Scientist: The target is bacterial thioredoxin.

Target sequence: MAIDATAETFDKDVQGSMTIVDFWAPWCGPCKMMEPAMQNLEKQYGDKIKFVRMNVDGNQEIAQRYKVMSVPSLVLFKDGQAKEKVTGYYPEAKLAHYFERKITE

Starting minibinder sequence: DEEEFYRLLDSVENERELRRLLRVFLRIAREIDREGGNERRFNRLVRRISRISRRRARKIARLLERANGGDYSGYYFVYFLVKKRAQ

Backbone model:
């Protein structure tokens, strides 16, 4: 199950060897379309990648800190440091390929 | 591109001009992403958007709310900043 981060827990929630943060919002149609894929990918990669969700509604300062300019956006953290951002909607197969590449780097 | 974005921020009055503003914004956003988040460019955008007049901010916010069927996910950053400014 993905962790629903809050402003208070965010810095702790992104710790770990590899974490993906899904920046989303309740009003974001493309975020909702991507959600089933993200759930499936967590089942598949959850023992290697920590899955975190950050609702940008009410947390704009955190979104701004990571330069999230649209939703959905995924930010990859390694050892608690943001390393890469993927912007926009992607189908499950594309996201799986991306995660496989990052795990094997 | 940024100068065109800034001119449009100051001048947009209708949906056609808003669509042009958004096209320019999305291009800049993609460039910043390709540059690894270019903090200097990003901070400049934040400052410039935050300095528009309250009247301009309210107009742009209303246009953004109507654009794309009310779905502002693709330009959330601009929408958030102009809404904050409009207050």
């Amino acid at each position: 199950m993905a962790i629903d981060a809050t402003a208070e827990t965010f810095d702790k929630d992104v710790q770990g060897s590899m974490t993906i943060v899904d920046f989303w919002a309740p009003w974001c149609g493309p975020c909702k379309m991507m959600e089933p894929a993200m759930q499936n990918l967590e089942k598949q990669y959850g023992d290697k990648i920590k899955f975190v969700r950050m609702n940008v509604d009410g947390n704009q300062e955190i979104a701004q800190r990571y330069k999230v300019m649209s939703v959905p956006s995924l930010v990859l953290f390694k050892d608690g440091q943001a390393k890469e951002k993927v912007t926009g909607y992607y189908p499950e197969a594309k996201l799986a390929h991306y995660f496989e590449r990052k795990i094997t780097e | 591109d940024e100068e065109e974005f800034y001119r449009l921020l100051d001048s947009v009055e209708n949906e056609r001009e808003l669509r042009r503003l958004l096209r320019v914004f999305l291009r800049i956003a993609r460039e910043i992403d390709r540059e690894g988040g270019n903090e200097r460019r990003f901070n400049r955008l934040v400052r410039r958007i935050s300095r528009i007049s309250r009247r301009r901010a309210r107009k742009i916010a209303r246009l953004l709310e109507r654009a794309n069927g009310g779905d502002y996910s693709g330009y959330y950053f601009v929408y958030f900043l102009v809404k904050k400014r409009a207050q």

Colleague: All the structures and binding outcomes we discuss are computed predictions, not measurements.

Scientist: Are D33→H and G74→T in the binder likely to make it stickier toward the target?

Colleague: No, it is predicted to be far less sticky, so the starting design remains our baseline. Binder D33, in helix 2, forms a salt bridge with target K85 and a hydrogen bond to target T87, while loop residue G74 only grazes target M69 and S70. The candidate has no reliable bound arrangement. Losing the negative charge beside the lysine may be responsible, though threonine could also strain the loop.

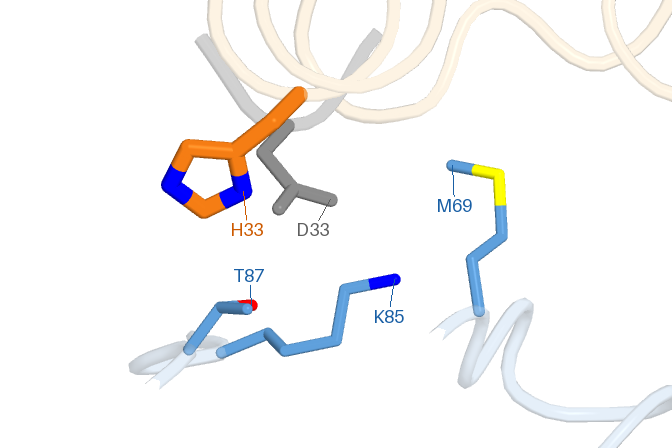
Binder D33→H near target M69, K85 and T87, with the old side chain gray, the new one orange and target residues blue. The close-ups each come from a single predicted structure, whose polar contacts are dashed; a bond that most other predictions lack is treated as absent in the text.

Scientist: Do F25→N, N68→E and Y79→R disrupt the binder's association with the target?

Colleague: No, predicted association is promoted, and this becomes the baseline. In helix 2, F25 rests on target M69, which N25 only brushes. Binder E68, in a loop, and R79, in helix 5, both meet target W27, where their predecessors had no lasting contact. The binder also shifts: its R30 gains hydrogen bonds to target Y90 and the T87 backbone, while its Y72 and S73 give up contacts. Covering the tryptophan ring may help, but the substitutions' effects can't be separated.

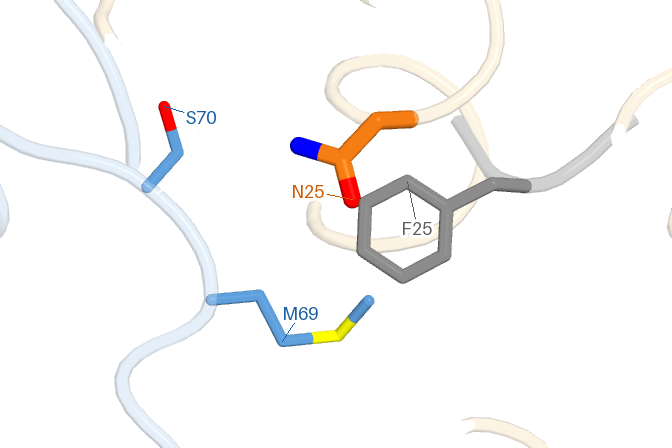
Binder F25→N beside target M69 and S70.

Scientist: Are the binder substitutions R30→L, D33→I and F77→H a gain for affinity?

Colleague: No, they sharply reduce predicted affinity. In the baseline, R30 and D33 tie helix 2 to target K85, T87 and Y90, and F77 in helix 5 lies against target Q64 and M69. This candidate can't be placed with confidence. Leucine and isoleucine side chains cannot make those polar bonds, and histidine is less hydrophobic than phenylalanine, so both patches plausibly suffer.

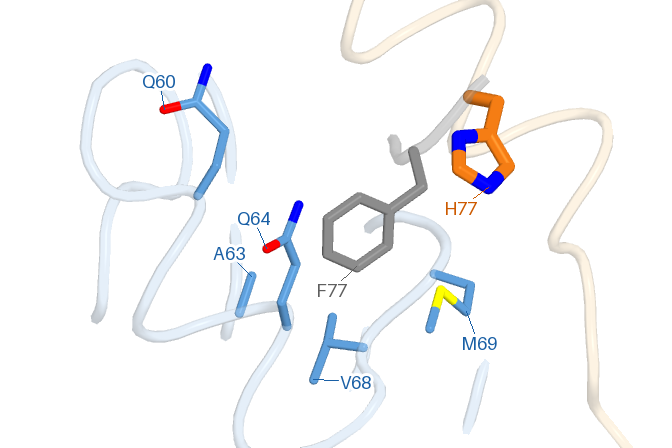
Binder F77→H among target Q60, A63, Q64, V68 and M69.

Scientist: Would A29→E with R30→E make the binder stickier?

Colleague: No, it is expected to be much less sticky. Binder E29 keeps alanine's contact with target M69, adding hydrogen bonds to target M69 and S70 and a salt bridge to K85. But binder E30 lets go of target T87 and Y90, and binder D33 loses its bond to the T87 backbone. The new bonds apparently don't repay those losses, perhaps because clustered acidic side chains repel one another.

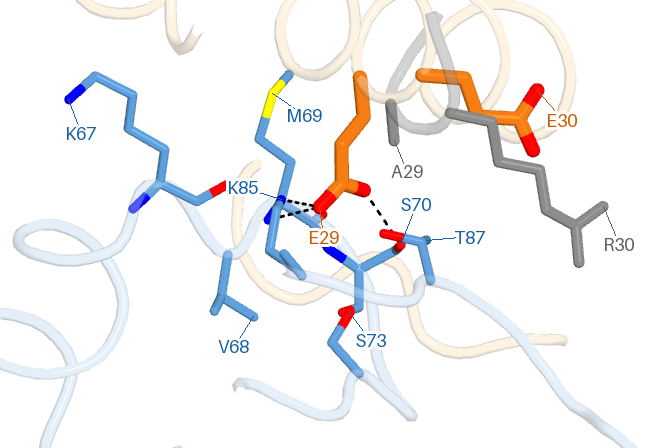
Binder A29→E and R30→E, with target residues including M69, S70, K85 and T87.

Scientist: Does combining D33→N, G74→W and F80→L in the binder disrupt association?

Colleague: Yes, modelled association is severely disrupted, with no dependable placement. Asparagine lacks the charge that binder D33 offers target K85. Binder G74 now hydrogen-bonds through its backbone to target S70 and V71, a close approach that may leave no room for tryptophan. Leucine also replaces the helix 5 ring that touches target Q60.

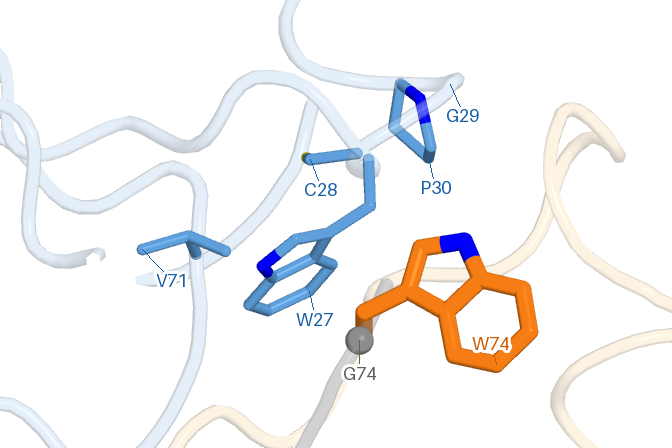
Binder G74→W near target W27, C28, G29, P30 and V71.

Scientist: Does the binder gain affinity from N43→E and Y76→P?

Colleague: Yes, predicted affinity improves, and both enter the baseline. Binder position 43, in helix 3, makes no stable target contact before or after. In helix 5, Y76 lies against target W27, V56, Q60 and A63 and bonds to the M69 backbone. Proline gives up that bond and nestles among target W27, V56, M69, S70 and V71. Its compact ring may suit this largely hydrophobic patch and steady the start of the helix. Elsewhere, binder E39 gains a salt bridge with target K67, and binder S73 bonds to the backbone of target W27 and G29.

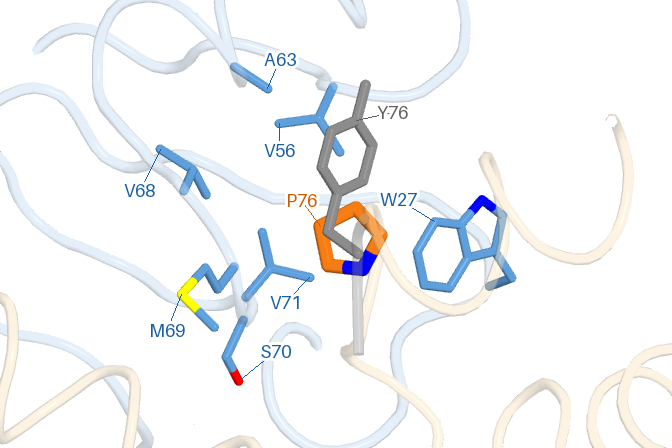
Binder Y76→P among target W27, V56, A63, V68, M69, S70 and V71.

Scientist: Is a binder carrying L45→M and Y75→F likely to be stickier?

Colleague: No, the prediction is far less sticky. Binder L45, in helix 3, touches target M69, and loop residue Y75 leans on target S70. Methionine is more flexible than leucine, and phenylalanine lacks tyrosine's hydroxyl, but both are mild changes. No trustworthy complex emerges, and the contacts don't explain so large a loss.

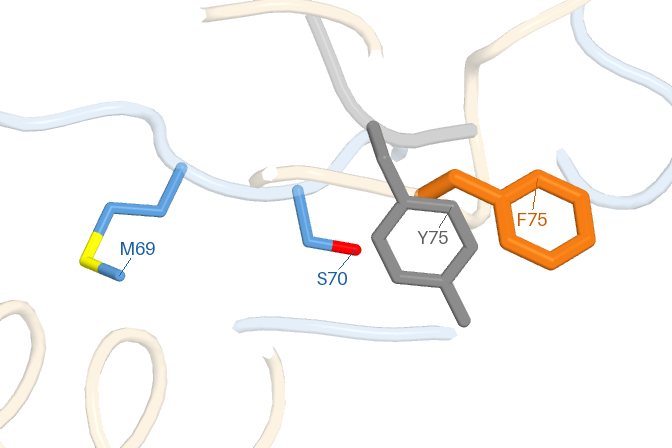
Binder Y75→F, overlaid on the baseline pose, beside target M69 and S70.

Scientist: Do A29→R, D33→E and P76→W disrupt the binder's association?

Colleague: Yes, heavily, according to the prediction, which leaves the binder's position uncertain. Binder A29 sits against target M69, and binder P76 fits the patch around target W27 and V56, so much larger residues could crowd both sites. Glutamate keeps the charge of binder D33, but its extra length may misalign the bonds to target K85 and T87.

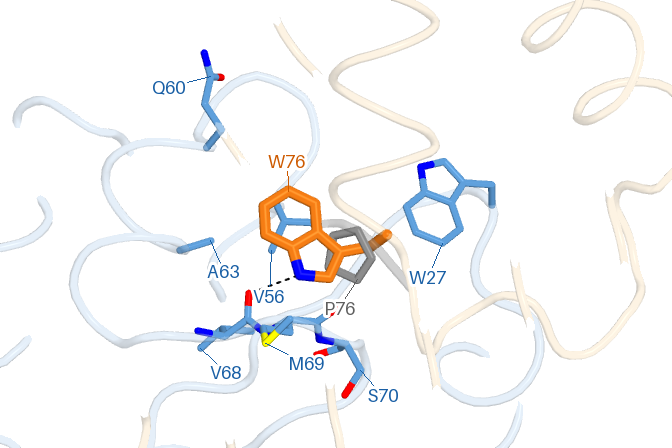
Binder P76→W, with target residues including W27, V56, Q60 and M69.

Scientist: Are binder D33→H and F77→L a gain-of-affinity pair?

Colleague: No, computed affinity falls steeply, and the candidate finds no convincing fit. Histidine again removes the carboxylate that engages target K85 and T87, while leucine replaces the aromatic ring against target M69. D33→H has now fared badly with different partners, which casts suspicion on it without isolating it.

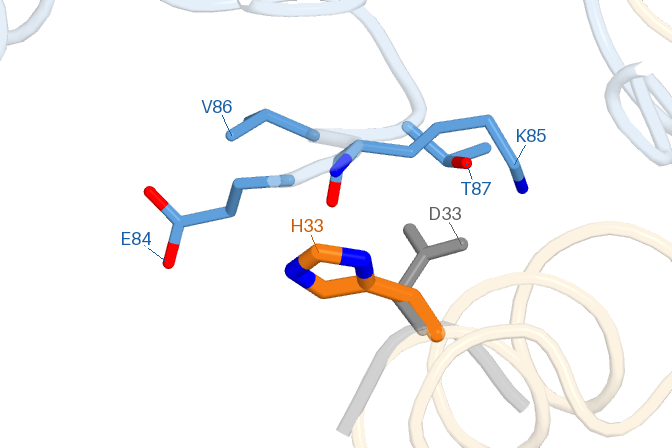
Binder D33→H, overlaid on the baseline pose, near target E84, K85, V86 and T87.

Scientist: Should R30→K and G69→Y make the binder stickier?

Colleague: No, it is predicted to be less sticky. Binder R30 hydrogen-bonds to target Y90 and the T87 backbone, whereas lysine merely rests against T87. That suggests arginine's branched, hydrogen-bonding tip matters beyond its charge. In the binder's loop, G69 has a backbone bond with target W27 that tyrosine loses. The bonds from binder S73 also go, as does a salt bridge between binder R79 and target D57.

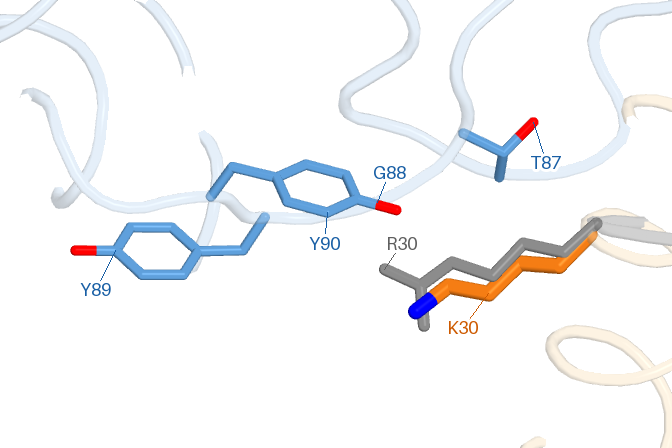
Binder R30→K beside target T87, G88, Y89 and Y90.

Scientist: Is association disrupted by R30→P and E68→Q in the binder?

Colleague: Yes, a major disruption is predicted, with no clear docking position. Proline cannot reproduce arginine's bonds to target T87 and Y90, and within helix 2 it may break the backbone's regular hydrogen bonding. Glutamine removes a charge beside target W27, which seems gentler, though its share is unknown.

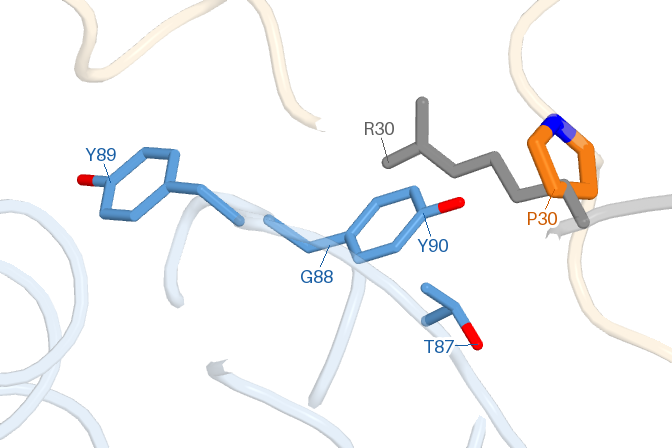
Binder R30→P near target T87, G88, Y89 and Y90.

Scientist: Do S73→L and F77→V raise the binder's affinity?

Colleague: No, they greatly reduce expected affinity. Binder S73 hydrogen-bonds to the backbone of target W27 and G29; leucine instead presses against target P30, V71 and G88. Binder V77 still reaches target M69, but valine offers less surface and favors helices less. The added nonpolar contact seems not to make up for what is lost.

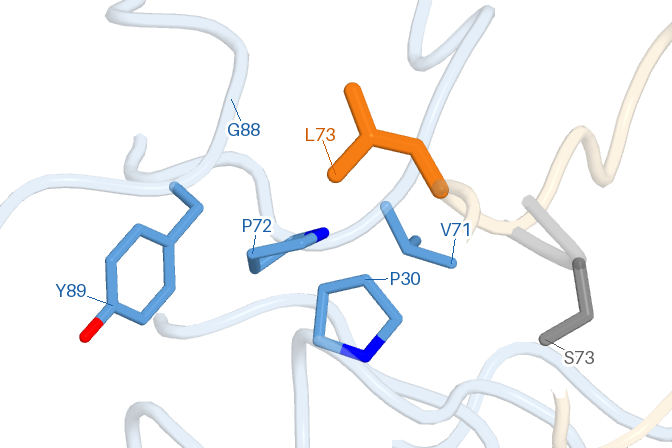
Binder S73→L, with the old binder overlaid on the new pose, near target P30, V71, P72, G88 and Y89.

Scientist: Are L26→D and A61→L likely to make the binder stickier?

Colleague: Yes, it is modelled as stickier, and this candidate becomes the baseline. In helix 2, L26 only skims target S70, T87 and G88, whereas aspartate hydrogen-bonds to S70. Binder N25 also settles against target M69, although some polar links from binder S73, G74 and R79 disappear. A short polar side chain plausibly suits the serine better. Binder position 61, in helix 4, has no persistent target contact either way, so any contribution is probably indirect.

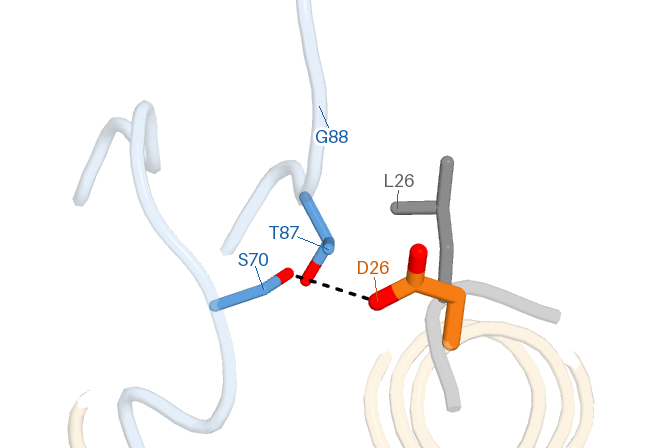
Binder L26→D beside target S70, T87 and G88.

Scientist: Do binder substitutions A29→I, P76→R and F77→P disrupt association?

Colleague: Yes, computed association is badly disrupted, leaving no credible bound structure. Binder A29 fits against target M69 and T87, where branched isoleucine may be too bulky. Arginine brings a charge to the patch around target W27, V56 and V71, and proline at binder position 77 removes the aromatic cover from target M69.

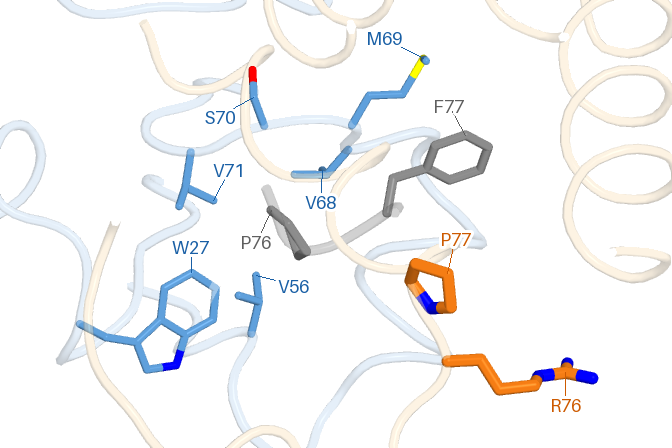
Binder P76→R and F77→P, overlaid on the baseline pose, among target W27, V56, V68, M69, S70 and V71.

Scientist: Is N25→G with F42→P an affinity gain for the binder?

Colleague: No, predicted affinity drops a long way, and the binding geometry is unresolved. Binder N25 touches target M69 and bonds to its backbone, while F42, in helix 3, spans target Q64, K67 and M69. Both side chains are lost, and since glycine and proline tend to destabilize helices, the fold may suffer too.

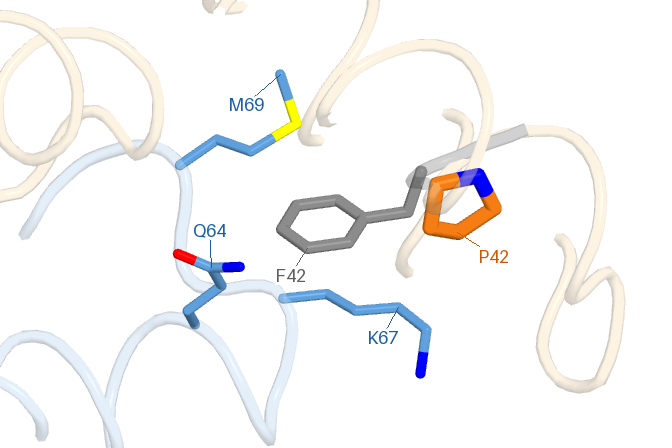
Binder F42→P, overlaid on the baseline pose, near target Q64, K67 and M69.

Scientist: Would the binder be stickier with N25→L and P76→L?

Colleague: No, it is expected to be far less sticky, and its placement is unreliable. Leucine's side chain cannot replace asparagine's hydrogen bond to the target M69 backbone. At binder position 76, leucine keeps hydrophobic character for the patch at target W27 and V56 but gives up proline's ring, so shape and rigidity may count there.

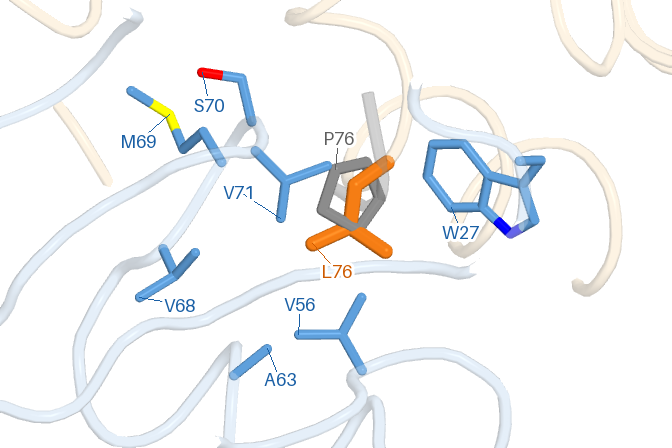
Binder P76→L, with target residues including W27, V56, M69 and V71.

Scientist: Do E39→F and Y75→R interfere with the binder's association?

Colleague: Yes, predicted association is strongly disrupted, with no well-defined complex. Binder E39, in helix 3, forms a salt bridge with target K67, which phenylalanine cannot do. Arginine replaces the ring resting on target S70 with a flexible, charged chain. Either could be costly.

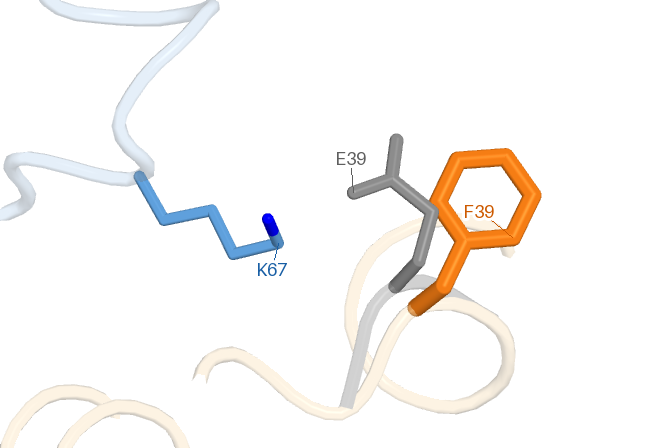
Binder E39→F, overlaid on the baseline pose, beside target K67.

Scientist: Are D33→L, G74→S and L81→V a gain-of-affinity combination for the binder?

Colleague: No, modelled affinity is much lower, and the new contacts can't be read reliably. Leucine at binder position 33 forfeits the polar bonds to target K85 and T87. Even serine might disturb the backbone bond between binder G74 and target V71. Binder L81, in helix 5, hardly reaches target Q64, making it a weaker suspect.

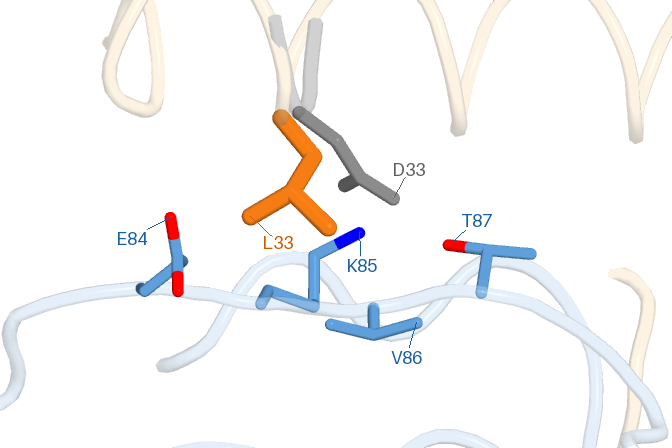
Binder D33→L, overlaid on the baseline pose, near target E84, K85, V86 and T87.

Scientist: Are S73→A, R79→K and F80→V likely to give a stickier binder?

Colleague: No, a far less sticky one is predicted. Binder position 73 makes only glancing contact around target P30 and V71 either way, and binder K79 keeps arginine's contact with target W27. The clearest difference is at binder F80, which covers target W27, V56 and Q60, whereas valine reaches only Q60. That lost hydrophobic cover is a plausible cause.

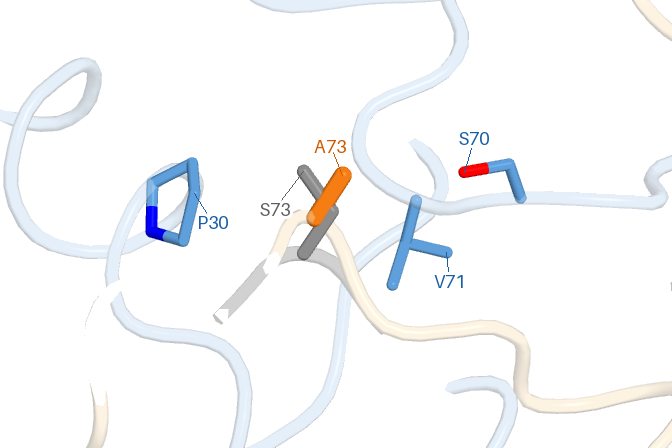
Binder S73→A beside target P30, S70 and V71.

Scientist: Which design comes out best overall?

Colleague: The one carrying F25→N, L26→D, N43→E, A61→L, N68→E, Y76→P and Y79→R. It is predicted to bind far better than the start, and its interface is modelled with confidence.

Its sequence is: DEEEFYRLLDSVENERELRRLLRVNDRIAREIDREGGNERRFERLVRRISRISRRRARKILRLLERAEGGDYSGYPFVRFLVKKRAQ

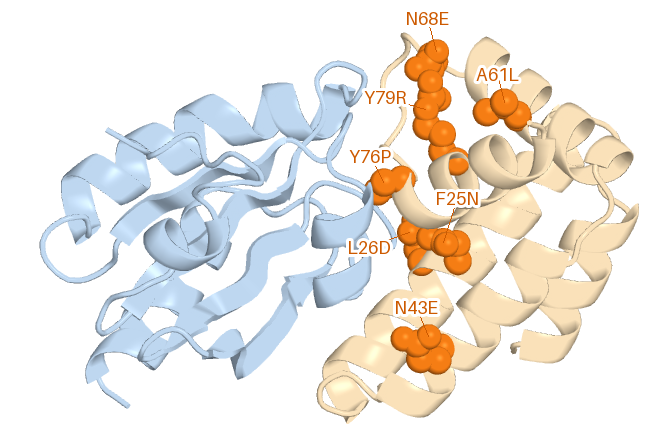
The whole final complex, with the target pale blue, the binder pale orange and side chains that differ from the start as orange spheres.

Scientist: What does this target want from a binder?

Colleague: The predictions favor surrounding target M69 with hydrophobic binder residues: I28, a small A29, F42, L45 and F77. Around target W27 they favor binder P76 and an aromatic F80, flanked by E68 and R79. In the binder's loop, G74 pairs with the target V71 backbone and Y75 rests on target S70.

They also favor well-matched polar groups on the binder: N25 for the target M69 backbone, D26 for target S70, R30 for the target T87 backbone, D33 for target K85 and T87, and E39 for target K67.

Candidates fare worse in the predictions when they replace binder R30 or D33, enlarge A29 or G74, remove the rings of F77 or F80, or put proline into helix 2 or 3. Every candidate combines substitutions, so these preferences for individual positions remain inferences.